# Fitting a nanobody to the helical face of a sigma factor

A helical surface that mixes exposed aromatic rings with charged side chains poses a double problem. A binder has to cover the greasy patches closely, while giving nearby polar groups either a partner or access to water. The site on this target, a sigma factor from Bacillaceae, was such a surface, and most of its charges were negative.

Target sequence: MDLDEAYRLYVNDLYRYLYSLSKSHFTAEDLVQESYYKAFLYMEDYEIKNIKTWLFKVAYHAFIDWQRRISGWCFMKRR

Starting nanobody: EVQLVESGGGLVQAGGSLRLSCAASGFTISSRYMYWYRQAPGKEREWVAAITSGGDTNYADSVKGRFTISRDNSKNTVYLQMNSLKPEDTAVYYCNVWLLDSSRWIEEYWGQGTQVTVSS

The two are predicted to dock like this:
């Protein structure tokens, strides 16, 4: 299964996941775009054995990066 | 209605240049990641280039240094400048975007494509 096939299968699951984290449809859509782009770049350089797990990891990291952008570097201390 | 319309393809000799356009309607490209793909006869569609909402760009290794993706937000249009064209660049070129629709469902959109033919 290549990245494009996997993304088509899971993109709406990724969107729903990112919405559950961000609580914003706009933010979730933006993070889905960022997640696809990042996953695409990483996949060009090597093989991924579990592409679904990989896609969700990329999406989570995109969310964390987004939180740091809106909260600054103090994100870890708010929890 | 979301539409993507590619243009600018044609017949060109090896070593030549072409500029492809992808005119978008029904959404604003300035907040979007946009992609170019191509499909040669008998082959699977392959990624060529990407541009992020922030203007960062990336390319497939086979076109790096020869092709440039760009956009003009005022014309709602993405471009692919193709230089030093080779016969293996012969393909139908498509632009692509993923958008959240009114039903809160992410959909993939493609243009109809534009043919590029590079003669030796």
């Amino acid at each position: 299964m290549d990245l494009d096939e996997a993304y088509r299968l899971y993109v709406n699951d990724l969107y729903r996941y990112l919405y559950s984290l961000s609580k914003s449809h706009f933010t979730a859509e933006d993070l889905v775009q960022e997640s696809y782009y990042k996953a695409f770049l990483y996949m060009e350089d090597y093989e991924i054995k579990n592409i679904k797990t990989w896609l969700f990891k990329v999406a989570y990291h995109a969310f964390i990066d987004w939180q740091r952008r809106i909260s600054g570097w103090c994100f870890m201390k708010r929890r | 209605e979301v539409q993507l319309v590619e243009s600018g393809g044609g017949l060109v000799q090896a070593g030549g240049s072409l500029r492809l356009s992808c005119a978008a309607s029904g959404f604003t490209i300035s907040s979007r990641y946009m992609y170019w793909y191509r499909q040669a006869p008998g082959k699977e569609r392959e990624w060529v280039a990407a541009i992020t909402s922030g203007g960062d760009t990336n390319y497939a290794d086979s076109v790096k240094g020869r092709f440039t993706i760009s956009r003009d937000n005022s014309k709602n249009t993405v471009y692919l400048q193709m230089n030093s064209l080779k016969p293996e660049d012969t393909a139908v070129y498509y632009c692509n975007v993923w958008l959240l629709d009114s039903s809160r469902w992410i959909e993939e959109y493609w243009g109809q494509g534009t043919q590029v033919t590079v003669s030796s």

All structures and binding outcomes here came from prediction, and none was measured. Residues are numbered sequentially along each chain, without an antibody numbering scheme. Each mutant was made from the best design so far, initially the starting nanobody, and compared with it.

## p.Asn58Asp

The p.Asn58Asp change seemed to hurt predicted binding. Asn58, in the binder's CDR2 loop, had rested against target Leu41, and the mutant could not be placed reliably. Aspartate is similar in shape but charged, so the cost may have come from holding a carboxylate beside a hydrophobic side chain.

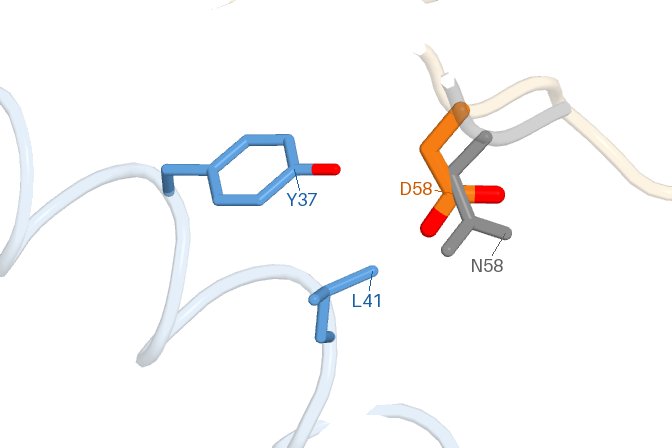
The p.Asn58Asp site, with the old side chain gray, the new one orange, and target Tyr37 and Leu41 blue. Dashes in these pictures mark polar contacts in a single prediction; some don't hold up in repeat predictions, and the text doesn't count them.

## p.Ser31Tyr/p.Trp98Ala

What p.Ser31Tyr/p.Trp98Ala did was sharply reduce predicted binding, leaving no trustworthy complex. In CDR1, Ser31 had made a backbone hydrogen bond to target Gln33. In CDR3, Trp98 had covered target Tyr7, Arg8, Val11 and Tyr36. Losing that broad ring was a plausible cause, although the added bulk at position 31 could also have contributed.

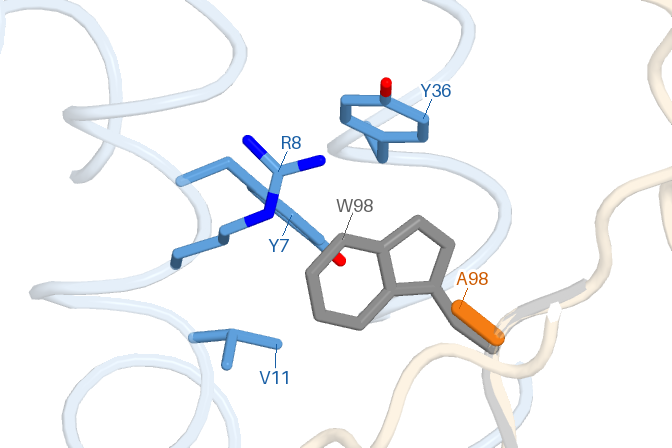
The p.Trp98Ala mutation laid onto the earlier design's pose, with target Tyr7, Arg8, Val11 and Tyr36.

## p.Leu100Arg/p.Ile106Tyr

The expected effect of p.Leu100Arg/p.Ile106Tyr on affinity was negligible. In CDR3, Arg100 kept leucine's packing against target Tyr15 and Glu29, with a salt bridge to Glu29 replacing a backbone hydrogen bond. Tyr106 retained isoleucine's contacts with target Val11, Asn12 and Tyr15 and also reached Val32.

Changes elsewhere may have offset those gains. Binder Trp98 lost target Val11 and Tyr36, and binder Glu108 came near the like charge of target Asp4. Neither mutation was kept.

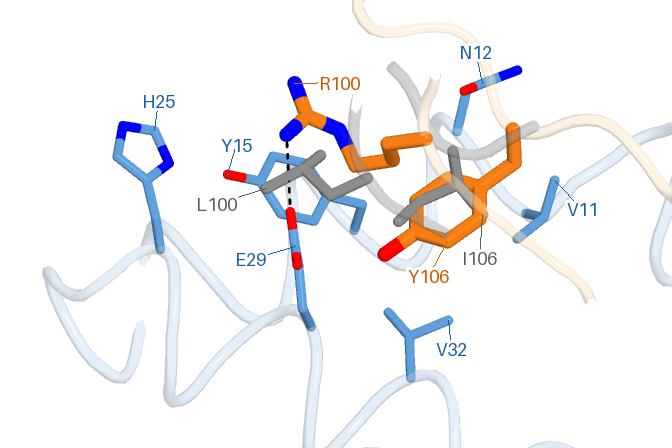
The p.Leu100Arg/p.Ile106Tyr pair beside target Val11, Asn12, Tyr15, His25, Glu29 and Val32.

## p.Arg104Gly/p.Trp105Tyr

Introducing p.Arg104Gly/p.Trp105Tyr gave steady binding in the prediction. Glycine gave up arginine's hydrogen bond and packing with target His25 and only grazed Asn12, while tyrosine lay against target Asn12 as tryptophan had. This CDR3 contact with His25 therefore looked dispensable. The starting nanobody remained the best design so far.

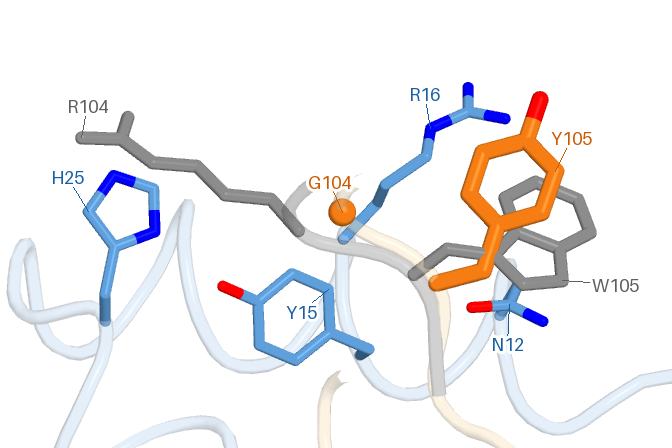
The p.Arg104Gly/p.Trp105Tyr pair with target Asn12, Tyr15, Arg16 and His25.

## p.Tyr35Trp

When p.Tyr35Trp was put into the binder, predicted affinity for the target rose. Tyr35 in CDR1 had packed only against target Tyr36, whereas tryptophan spanned Tyr36, Tyr37 and Phe40. Its larger ring system probably covered this aromatic patch more fully, outweighing the loss of contact between binder Trp98 and target Tyr36. This mutant became the best design so far.

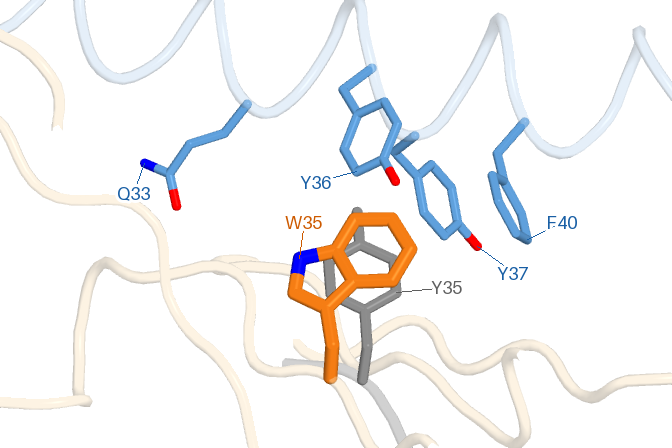
The p.Tyr35Trp site with target Gln33, Tyr36, Tyr37 and Phe40.

## p.Leu100Tyr

With p.Leu100Tyr, the modelled association with the target seemed to deteriorate greatly. Tyrosine preserved leucine's contacts with target Tyr15 and Glu29, including the backbone hydrogen bond, and added His25. The contacts did not explain the loss: touching more of the target was no guarantee of a better design.

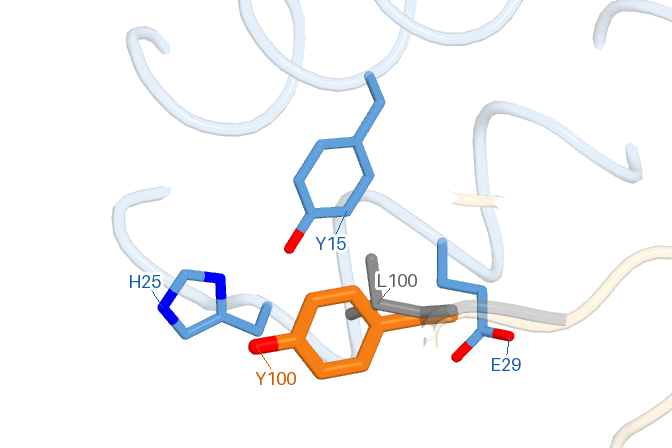
The p.Leu100Tyr site with target Tyr15, His25 and Glu29.

## p.Arg104Lys

The p.Arg104Lys change seemed to do little to predicted binding. Lysine, also long and positive, leaned on target His25 as arginine had. A hydrogen bond appeared between binder Ser53 and target Asp30 without evident benefit, and the binder kept Arg104.

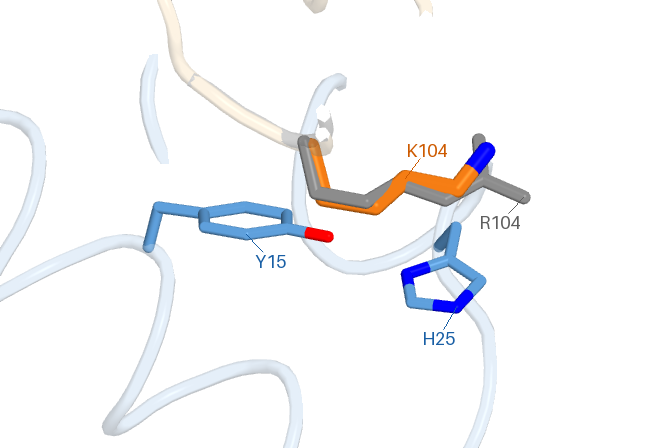
The p.Arg104Lys site beside target Tyr15 and His25.

## p.Tyr33Ser

What p.Tyr33Ser did, basically, was cut predicted binding severely. Tyr33 in CDR1 had lain across target Gln33, Glu34 and Tyr37, with a backbone hydrogen bond to Gln33. The mutant had no dependable placement. Serine could in principle keep a backbone bond, which pointed to the missing ring as the problem.

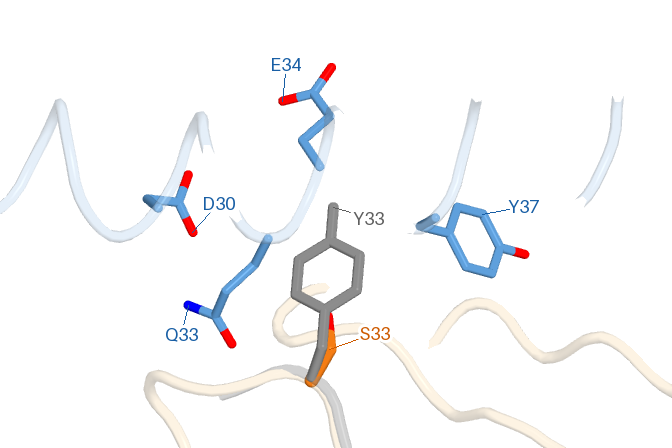
The p.Tyr33Ser mutant laid onto the earlier design's pose, with target Asp30, Gln33, Glu34 and Tyr37.

## p.Tyr33Arg

The computed effect of p.Tyr33Arg on affinity was strongly detrimental. Arginine might have paired with target Asp30 or Glu34, yet no convincing complex emerged. A flexible, complementary charge apparently could not replace tyrosine's flat packing surface.

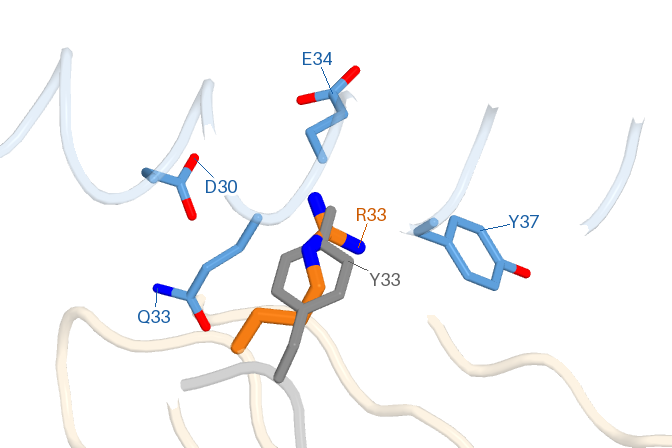
The p.Tyr33Arg site with target Asp30, Gln33, Glu34 and Tyr37.

## p.Leu99Ala

Introducing p.Leu99Ala left predicted binding about steady. Leu99 in CDR3 had merely brushed target Glu29, and alanine made no lasting contact, so this side chain probably contributed little to the interface. The mutation was not carried forward.

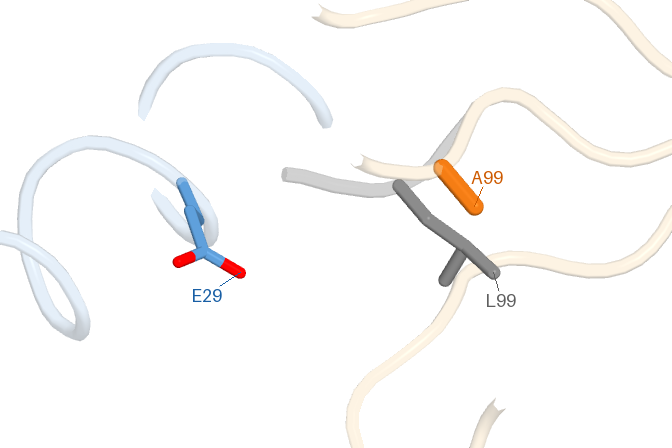
The p.Leu99Ala site near target Glu29.

## p.Trp98Phe/p.Leu100Phe

When p.Trp98Phe/p.Leu100Phe went into the binder, predicted affinity fell steeply. Position 98 traded target Tyr7 and Arg8 for Tyr36. Position 100 still touched target Glu29 but lost its backbone bond there, and exchanged Tyr15 for Val11 and Val32. Binder Ile106 also lost its hold on target Asn12, Tyr15 and Val32. CDR3 seemed to have settled less favorably, though neither mutation could be blamed alone.

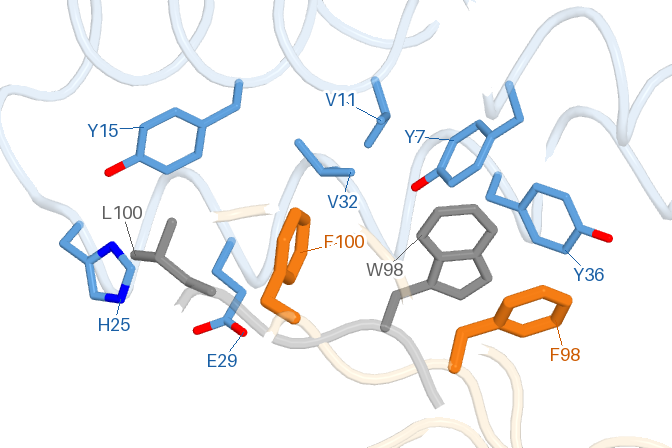
The p.Trp98Phe/p.Leu100Phe pair with target Tyr7, Val11, Tyr15, His25, Glu29, Val32 and Tyr36.

## p.Leu100Pro

With p.Leu100Pro, the modelled association seemed to weaken. Proline stayed against target Glu29 but lost the backbone hydrogen bond to it, along with the packing on Tyr15. Proline lacks an amide hydrogen and restricts the backbone, and either property might have disturbed the loop.

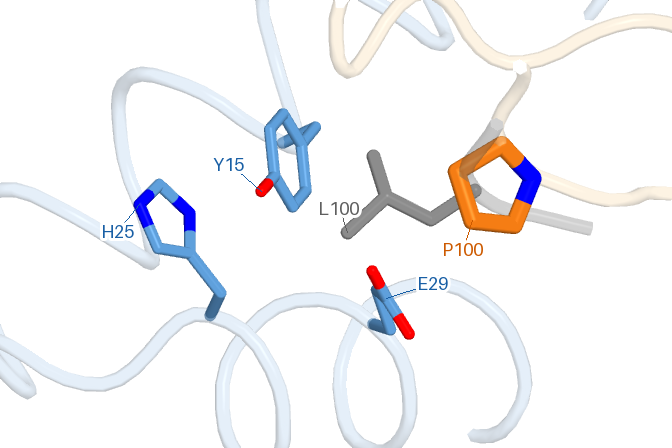
The p.Leu100Pro site with target Tyr15, His25 and Glu29.

## p.Tyr33His

The p.Tyr33His change seemed to hurt predicted binding badly, and the binder's position became uncertain. Histidine's smaller, more polar ring presumably could not reproduce tyrosine's fit over target Gln33, Glu34 and Tyr37. Together with the serine and arginine mutants, this suggested a need for a large aromatic face.

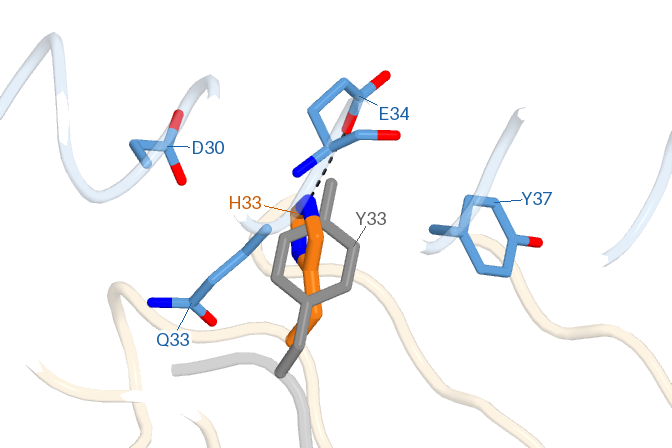
The p.Tyr33His site with target Asp30, Gln33, Glu34 and Tyr37.

## p.Ile106Tyr

What p.Ile106Tyr did on its own was reduce predicted binding. Like isoleucine, tyrosine touched target Val11, Tyr15 and Val32 and made a backbone hydrogen bond to Asn12. Binder Leu100 lost its backbone bond to target Glu29, while binder Arg104 gained a hydrogen bond to target His25. That exchange offered no clear explanation. The same mutation had been tolerated alongside Arg100 in the starting nanobody, so context appeared to matter.

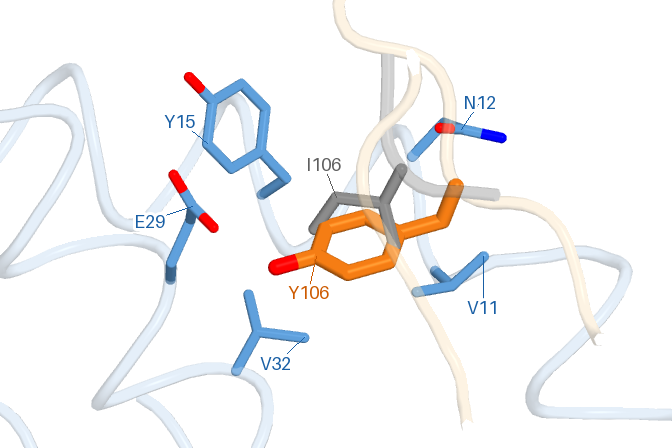
The p.Ile106Tyr site with target Val11, Asn12, Tyr15, Glu29 and Val32.

## p.Ile106Thr/p.Glu108Gln

The predicted effect of p.Ile106Thr/p.Glu108Gln on affinity was strongly beneficial. Of isoleucine's contacts, Thr106 kept only target Val11, and Gln108, also in CDR3, replaced a salt bridge to target Arg8 with a hydrogen bond. Binder Leu100 lost its backbone bond to target Glu29, but binder Trp47, Ser53 and Trp98 gained contacts with target Leu41, Asp30 and Asp4, respectively.

Removing a negative charge near an acidic surface may have helped, as may a smaller residue that let the binder settle differently. The two contributions could not be separated. This mutant became the best design so far.

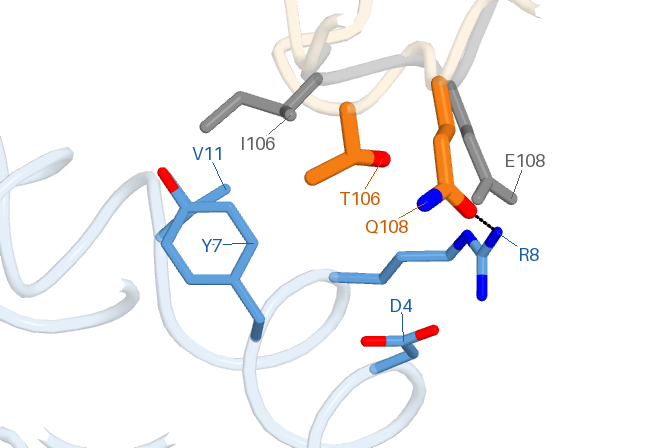
The p.Ile106Thr/p.Glu108Gln pair, with the old binder laid onto the new pose, beside target Asp4, Tyr7, Arg8 and Val11.

## p.Asn58Thr/p.Arg104Gly

Introducing p.Asn58Thr/p.Arg104Gly gave much looser predicted binding and no reliable arrangement of the complex. Binder Asn58 had hydrogen-bonded to target Tyr37 and rested on Leu41, whereas binder Arg104 no longer had a stable contact. Suspicion thus fell on the shorter, branched threonine, although added flexibility from glycine could not be excluded.

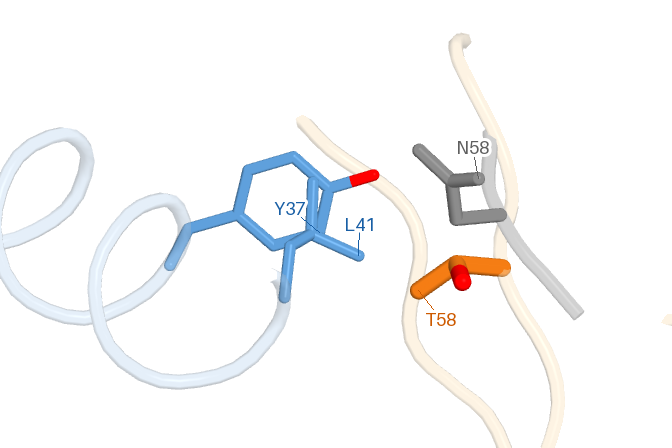
The p.Asn58Thr site with target Tyr37 and Leu41.

## p.Arg32Lys/p.Arg104Gly

When p.Arg32Lys/p.Arg104Gly was put into the binder, expected affinity fell. Lys32 in CDR1 preserved the salt bridge to target Glu29, and Gly104 gained a backbone hydrogen bond to target Asn12, so the contacts left the decline unexplained. Either mutation could have been responsible, and neither was kept.

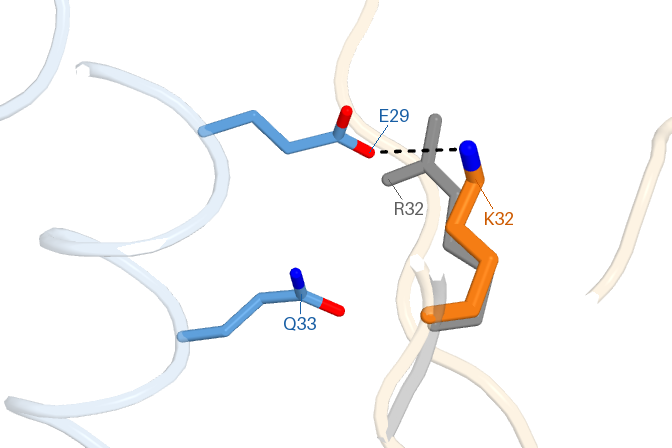
The p.Arg32Lys site with target Glu29 and Gln33.

## The resulting design and the target's preferences

The best design overall carried p.Tyr35Trp/p.Ile106Thr/p.Glu108Gln. It was predicted to bind far better than the starting nanobody, with a confidently modelled interface.

Final sequence: EVQLVESGGGLVQAGGSLRLSCAASGFTISSRYMWWYRQAPGKEREWVAAITSGGDTNYADSVKGRFTISRDNSKNTVYLQMNSLKPEDTAVYYCNVWLLDSSRWTEQYWGQGTQVTVSS

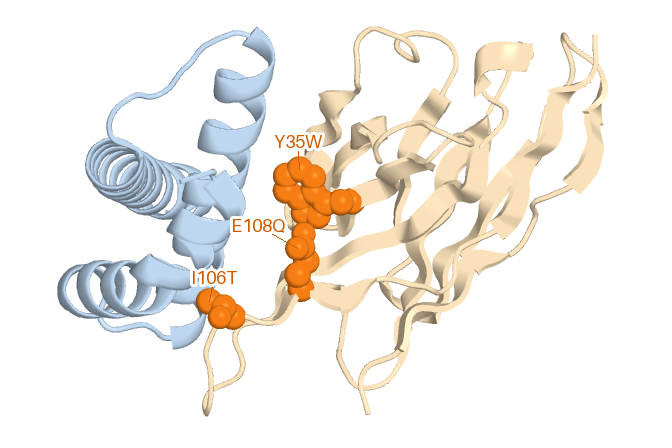
The whole final complex, with the target pale blue, the binder pale orange, and side chains that differ from the start as orange spheres.

The predictions favored broad aromatic side chains at the core of the interface. Binder Tyr33 lay over target Gln33, Glu34 and Tyr37, and binder Trp35 over target Tyr36, Tyr37 and Phe40. Framework Trp47, never varied, extended that cover to target Leu41 and Glu44, while binder Trp98 reached target Asp4, Tyr7, Arg8 and Tyr36.

Around this core, they favored a binder with a neutral amide at 58, arginine at 32 facing target Glu29, and small Thr106 paired with uncharged Gln108. The evidence for positions 32, 98 and 108 came only from double mutants. Binder positions 99, 104 and 105 tolerated some change, and position 100 accepted leucine or, in one pairing, arginine. The changes to avoid, by these predictions, were smaller or nonaromatic residues at 33, a shrunken ring at 98, a negative charge at 58, and an aromatic residue or proline at 100.